Interviewer: The target is a bacterial PIN family toxin from a toxin-antitoxin system, or possibly one domain of it: MRVFFDSNVLLSAALWPHGATAACYRSAVAHEHVIVVSDYVLDEVRRVSERKFPARVGVIEQFLVAMRDFTVQVGTPTKATSEESAVRDEADRPVLRGAKAAGCDFLVTGDRDLLEADIRSPSVLTPAEYVSRYSTD

The starting design is a 93-residue minibinder: GEEFFEEFIAEFYRAFARRMRRRSRAARREFRRLFRRLLRQLRSAPDFESRVEAVQRFLFYIYLFMAEQGFPEEDLELLRRFQRRFRRLVRRA

Predicted structure:
């Protein structure tokens, strides 16, 4: 299984180790899922961390370093697809595009625009749905 | 050869077993469970790349576990030092 976590899931996992998003990362590792991260998501994480969590940038960067050797980093295709037009927020379209191009089975997000879009592949799940499906006890 | 796996793993265990003594019985039990799982995976791995992957998976999971358990930054930094050291050992092999 290949799983793609969006930028807010990554940020939350780094900042709140007890939270549901951190549990997603533990579940993915325990079930030997391939964790995929795109250049677009990494750039967004860094930009949002500087803007919204300036005192915590060090914590977030340390999480990125810790995940480096285990995760698969991919590029984001520049050409939009017709399917991503179902995603209302244009800023979310590169997230979906990267996940599809990387052949991900799951896109894990709390973003309503991605969750409500009629996307056939990848399967779009909330953090709670992912953890429920792939429990670690 | 590949005896660096055993040396690396022994060194890791000595460093982190000591740090686990200050933690709950449940946390110490989980650490030992994860470590035993790694040893099984290394014994059954079909090739070098599978062994490398098992160690990388283990080290990242231990990072997530330590962060969840509220380990101090110095312990998380020590773990990242082990990650860097393992990467160097793999490059030389």
């Amino acid at each position: 299984m290949r799983v793609f976590f969006d930028s807010n899931v990554l940020l939350s996992a780094a900042l709140w180790p007890h939270g549901a998003t951190a549990a997603c990362y533990r579940s993915a590792v325990a079930h030997e899922h391939v964790i995929v991260v795109s250049d677009y998501v990494l750039d967004e994480v860094r930009r949002v961390s500087e803007r919204k969590f300036p005192a915590r940038v060090g914590v977030i960067e340390q999480f990125l370093v810790a995940m480096r050797d285990f995760t698969v980093q991919v590029g984001t295709p520049t050409k939009a697809t017709s399917e991503e037009s179902a995603v209302r927020d244009e800023a979310d379209r590169p997230v979906l595009r990267g996940a599809k191009a990387a052949g991900c089975d799951f896109l894990v997000t709390g973003d309503r625009d991605l969750l409500e879009a009629d996307i056939r592949s990848p399967s779009v799940l909330t953090p709670a749905e992912y953890v429920s499906r792939y429990s670690t006890d | 050869g590949e005896e660096f796996f055993e040396e690396f793993i022994a060194e890791f265990y000595r460093a982190f077993a000591r740090r686990m003594r200050r933690r709950s019985r449940a946390a110490r039990r989980e650490f030992r469970r994860l470590f035993r799982r790694l040893l099984r995976q290394l014994r059954s791995a079909p090739d070098f790349e599978s062994r490398v992957e098992a160690v990388q998976r283990f080290l990242f999971y231990i990072y997530l576990f330590m962060a969840e358990q509220g380990f101090p930054e110095e312990d998380l930094e020590l773990l990242r030092r082990f990650q860097r050291r393992f990467r160097r050992l793999v490059r030389r092999a």

Where do they meet?

Designer: On a mostly helical face of the target. Y25, V29, F63, A66, M67 and F70 form a hydrophobic patch, bordered by P17, H18, R26, E32, Q62, R68 and D69. The binder lays helix 3 across it, flanked by helices 2 and 4. All structures and effects here come from a model's predictions, not from measurement.

Interviewer: What do Y63S in binder helix 3 and R87Y in helix 4 do together?

Designer: The candidate ranks far worse, and the model cannot place it reliably. In the parent sequence, the best design so far, Y63 rests against the target's F63 and A66, while R87 forms a salt bridge with target D69, close to the like-charged R68. Either substitution could be responsible.

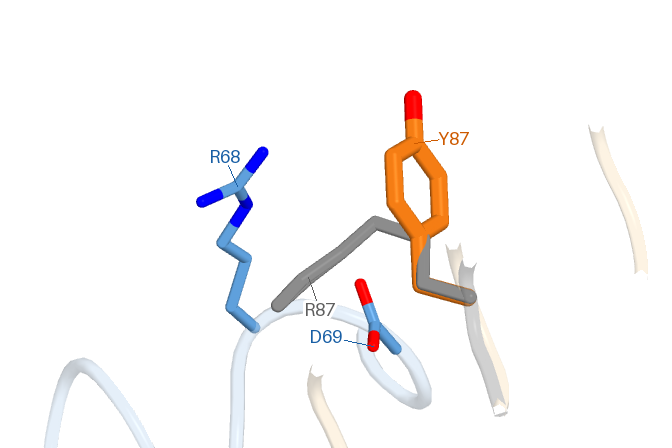
R87Y near target R68 and D69, overlaid on the earlier pose, with the old side chain gray, the new one orange and target residues blue. These views use one predicted model apiece and draw its polar contacts as dashes; a bond that most other predictions lack is treated as absent in the text.

Interviewer: And Y63S alone?

Designer: A large predicted loss, again with no dependable placement. Serine probably cannot cover the target's F63 and A66 as the ring does. This is enough to account for the previous result, leaving the effect of R87Y unknown.

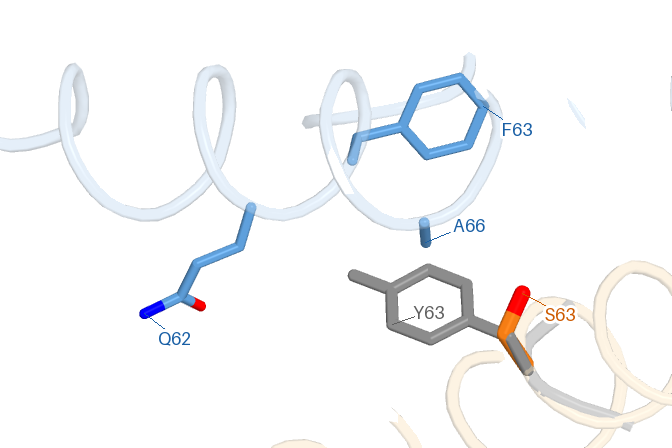
Y63S, overlaid on the earlier pose, with target Q62, F63 and A66.

Interviewer: How about Q56N in helix 3 with E73Q in helix 4?

Designer: Predicted binding is improved, and both enter the parent sequence. The shorter N56 stays against target D69 and adds a hydrogen bond to its backbone. Q73 keeps the hydrogen bond to target Q62 without glutamate's charge, and binder Y63 now touches Q62 too. The new bond may help, but the substitutions share the credit.

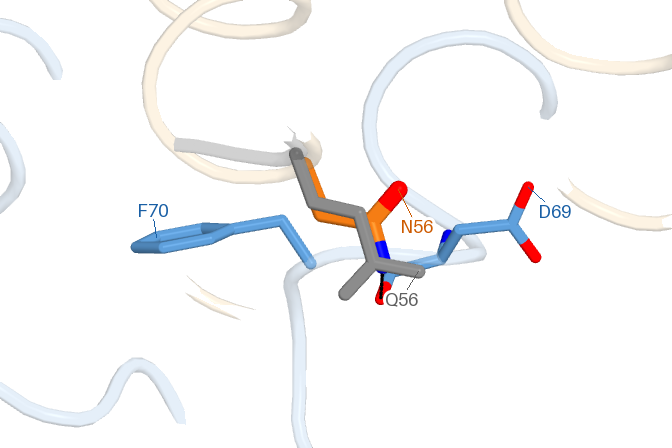
Q56N beside target D69 and F70.

Interviewer: What happens with L64A, in helix 3?

Designer: Predicted affinity is much lower, and the binding position becomes uncertain. Leucine fits against the target's Y25, R26 and F63. Alanine suits a helix, but its methyl group likely leaves that space unfilled.

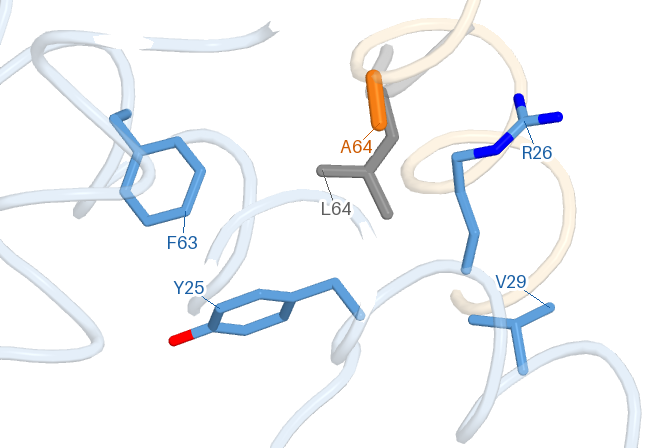
L64A among target Y25, R26, V29 and F63.

Interviewer: Returning to binder position 63, what about Y63Q?

Designer: It ranks far worse, with no trustworthy arrangement. Glutamine is longer than serine and can form hydrogen bonds, but lacks tyrosine's broad ring. That ring seems to be what the target's Q62, F63 and A66 favor.

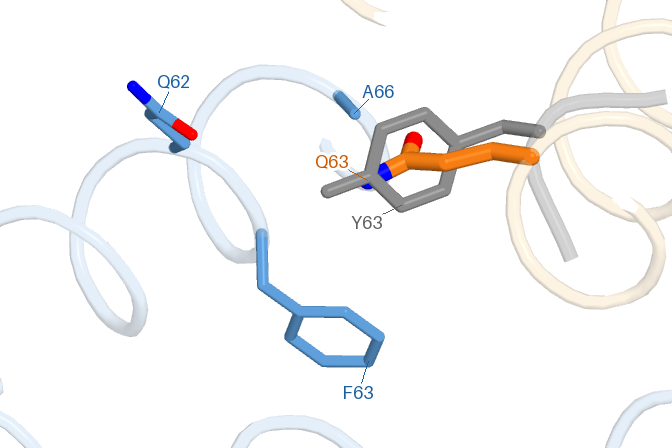
Y63Q near target Q62, F63 and A66.

Interviewer: And M66L with E68Y, both in helix 3?

Designer: A predicted gain, so both carry forward. Binder position 66 has no consistent target contact with either residue. Y68 retains the backbone hydrogen bond to target H18 and the contact with R26, and also leans against H18. Its ring may cover this edge better, though M66L could contribute from within the binder.

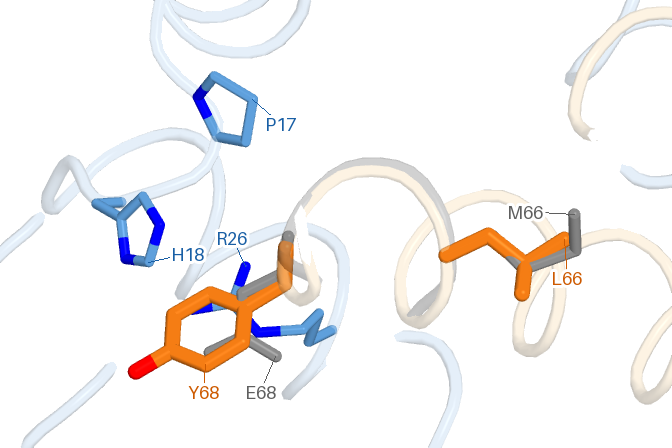
E68Y and M66L, shown with target P17, H18 and R26.

Interviewer: What does E77F in helix 4 do?

Designer: Predicted binding is essentially unchanged, and the parent sequence stays. Both side chains only graze target Q62, so the ring apparently finds little to cover.

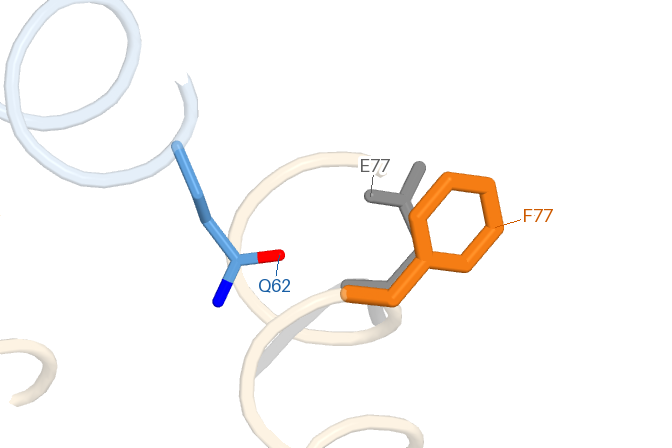
E77F near target Q62.

Interviewer: How does R37I in helix 2 fare with F60L in helix 3?

Designer: Predicted binding is sharply reduced, and no clear docking emerges. Isoleucine cannot reproduce R37's salt bridge with target E32 or its hydrogen bond to the A30 backbone. F60 occupies the heart of the patch, against target Y25, V29, A66, M67 and F70, where leucine may be too small. The pair does not separate these effects.

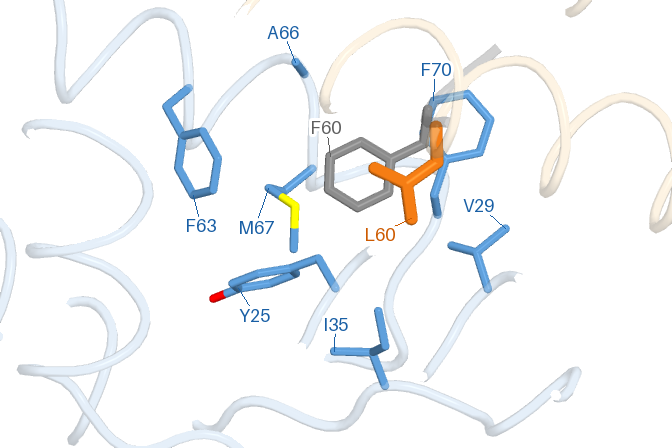
F60L amid target Y25, V29, I35, F63, A66, M67 and F70.

Interviewer: And Q41F, in helix 2?

Designer: It ranks about level and is not kept. The hydrogen bond from Q41 to target E32 disappears, and phenylalanine finds no lasting contact. Binder R37 also loses its links to E32 and A30. These polar contacts therefore look dispensable, which points toward F60L as the cause of the previous loss.

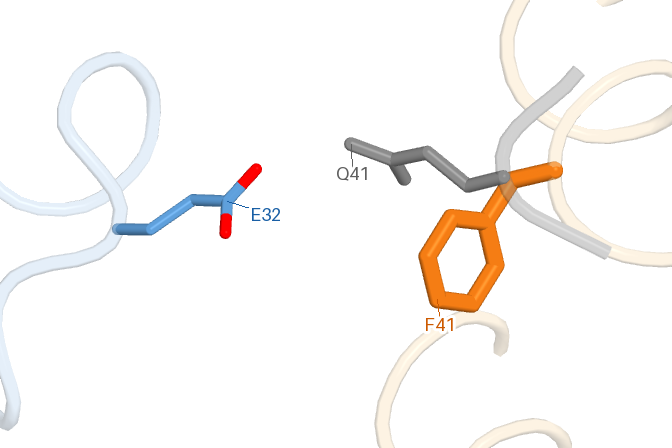
Q41F near target E32.

Interviewer: What about F60M in helix 3 with Q73T in helix 4?

Designer: The predicted loss is large, leaving the complex ill defined. Methionine is hydrophobic but flexible, and may fill the target's central patch less well than a flat ring. Threonine may also be too short for Q73's hydrogen bond to target Q62.

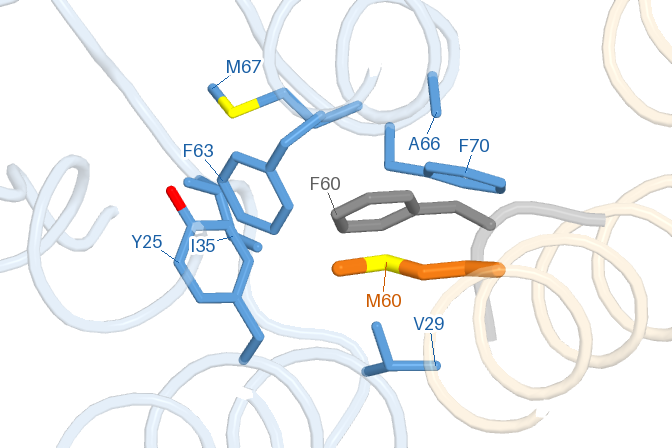
F60M with target Y25, V29, I35, F63, A66, M67 and F70.

Interviewer: Take Y63H in helix 3 and L76S in helix 4.

Designer: That candidate ranks much worse, and its placement is unreliable. In the parent sequence, Y63 now hydrogen-bonds to target Q62 besides lying against Q62, F63 and A66. Histidine's smaller, more polar ring may not do both jobs. L76 only brushes Q62, but serine there could weaken the helix, so the cause is not isolated.

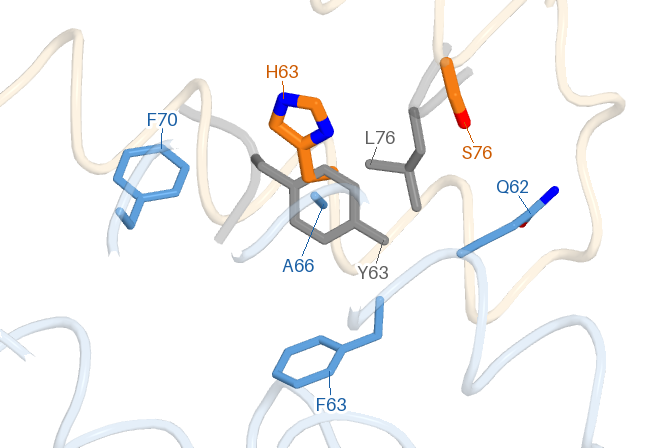
Y63H and L76S, shown with target Q62, F63, A66 and F70.

Interviewer: What comes of Q83Y with R87Y, both in helix 4?

Designer: Predicted affinity falls steeply, and the model settles on no convincing complex. Q83 touches target A66 and hydrogen-bonds to its backbone, while R87 pairs with target D69. The tyrosines remove the amide and the charge, and might also crowd this polar edge.

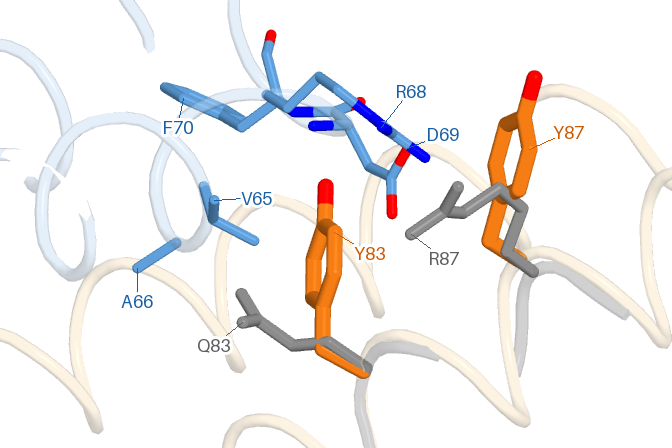
Q83Y and R87Y, overlaid on the earlier pose, with target V65, A66, R68, D69 and F70.

Interviewer: And R80L, in the same helix?

Designer: Predicted affinity is higher, and it joins the parent sequence. Arginine lies against target Q62 and V65 without a salt bridge. Leucine keeps those contacts and adds A66. A compact hydrophobic side chain plausibly suits this largely nonpolar spot better than an unpaired charge.

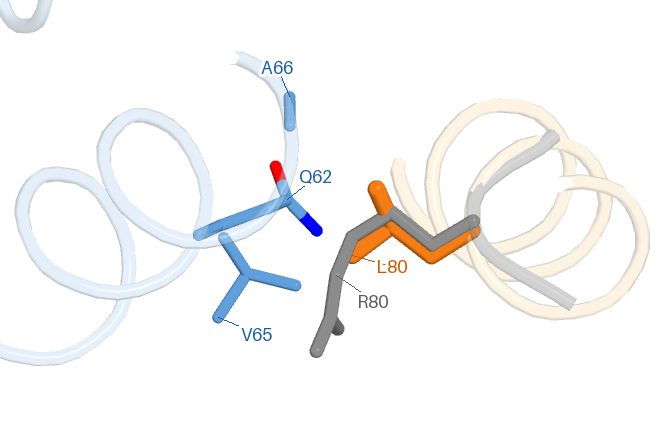
R80L beside target Q62, V65 and A66.

Interviewer: How do R57F in helix 3 and Q73W in helix 4 fare?

Designer: They bring a large predicted loss, with the binder's position in doubt. R57 stretches along target V29, E32 and F70, a mixed surface that may suit its flexible chain and charged tip better than a rigid ring. Tryptophan puts bulk where Q73 bonds to target Q62. Either could disrupt the fit.

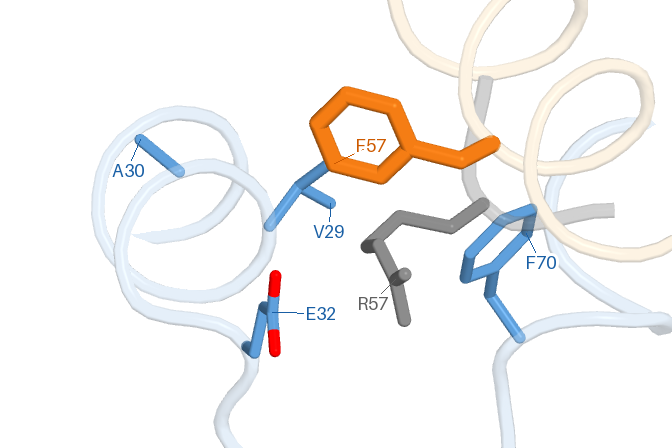
R57F near target V29, A30, E32 and F70.

Interviewer: What about R57Q with F60H, both in helix 3?

Designer: Predicted binding is greatly reduced, and the docking is unresolved. Glutamine shortens the side chain and removes its charge beside target E32. Histidine brings polar nitrogens into the hydrophobic patch that F60 covers. I suspect the latter, though F60 is never changed alone.

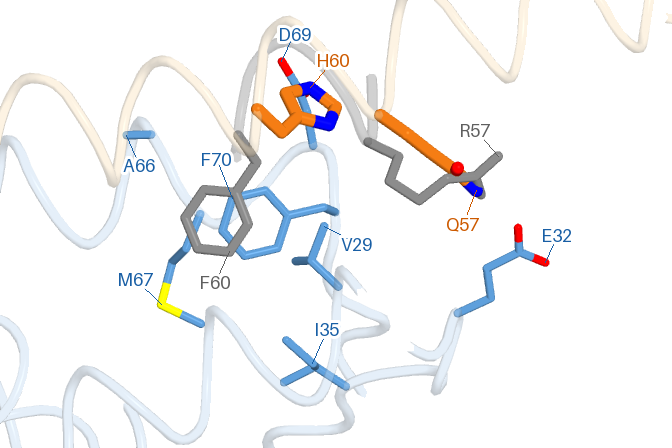
F60H and R57Q with target V29, E32, I35, A66, M67, D69 and F70.

Interviewer: And Y61R in helix 3 with E77R in helix 4?

Designer: No real predicted change, so neither is kept. R61 holds tyrosine's contacts with target R26 and V29 but loses A30, and R77 still just skims target Q62. Binder F60 picks up target F63, while binder L76 loses Q62. Arginine's long hydrocarbon stem may stand in for the ring at 61.

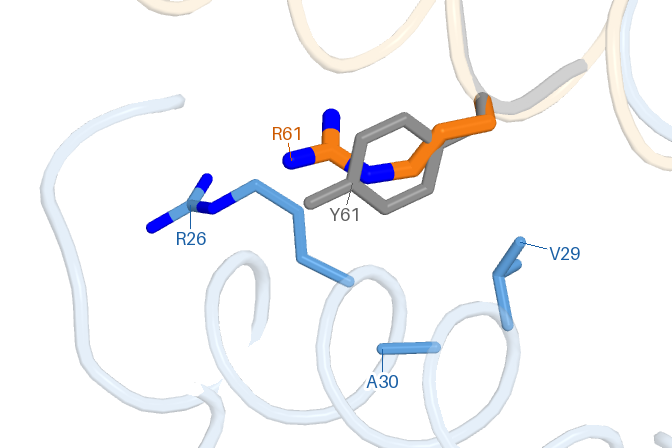
Y61R beside target R26, V29 and A30.

Interviewer: What does Y61F in helix 3 do alongside Q83P in helix 4?

Designer: The candidate ranks far worse and cannot be positioned with confidence. Phenylalanine preserves the ring that meets target R26, V29 and A30, and even arginine appears tolerated there. Proline is the likelier cause, since it tends to break helices and cannot make Q83's hydrogen bond to the target's A66 backbone.

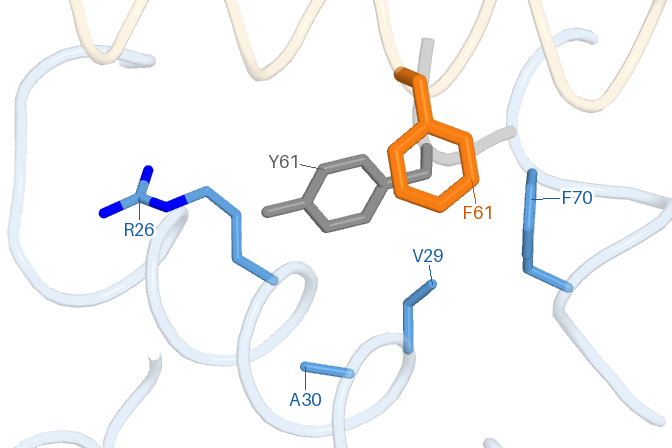
Y61F with target R26, V29, A30 and F70.

Interviewer: And E53H with Y68K, both in helix 3?

Designer: Predicted binding is about the same, and the parent sequence stands. H53 reaches target F70, where glutamate has no regular contact, and binder R57 gains hydrogen bonds to the backbone of target V29 and A30. K68 keeps the backbone bond to target H18 and still touches R26, but loses the packing against H18 and puts like charges close together. These changes may offset each other.

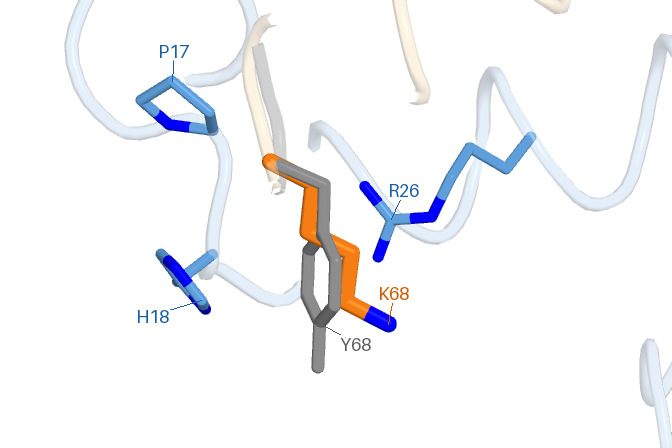
Y68K near target P17, H18 and R26.

Interviewer: Which design comes out best overall?

Designer: The one carrying Q56N, M66L, E68Y, E73Q and R80L, which ranks far better than the start and has a confidently predicted interface: GEEFFEEFIAEFYRAFARRMRRRSRAARREFRRLFRRLLRQLRSAPDFESRVEAVNRFLFYIYLFLAYQGFPQEDLELLLRFQRRFRRLVRRA

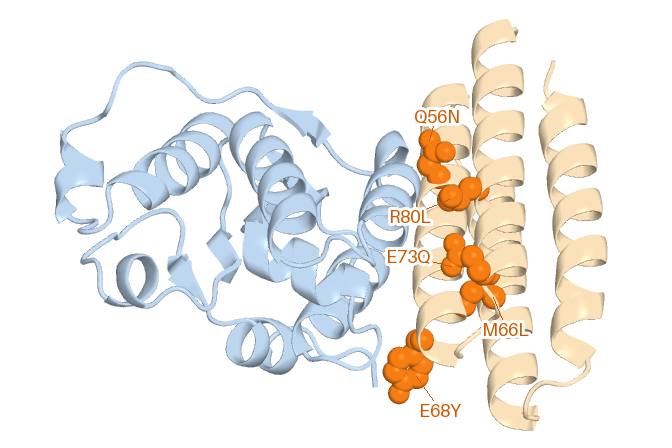
The final complex, with the target pale blue, the binder pale orange and side chains that differ from the start as orange spheres.

Interviewer: So what does this target want from a binder?

Designer: The predictions favor large side chains from helix 3 covering its hydrophobic patch. That means tyrosine at binder position 63, against target Q62, F63 and A66, and leucine at 64, against Y25, R26 and F63. Phenylalanine at 60 looks central too, although that evidence comes from paired substitutions. On helix 4, leucine is preferred to arginine at 80, over target V65 and A66.

Around that core, the predictions favor the binder's N56 with Q73, meeting target D69 and Q62, and its Y68, beside target H18 and R26, introduced with L66. Binder R57, Q83 and R87 are prudent to keep, though none is changed alone. Binder positions 41 and 77 look permissive, as may 53, 61 and 68, and the polar bonds from helix 2 to target E32 seem optional.

They argue against smaller or more polar residues in the core, and probably against proline in helix 4. Added rings bring no predicted gain where they hardly reach the target.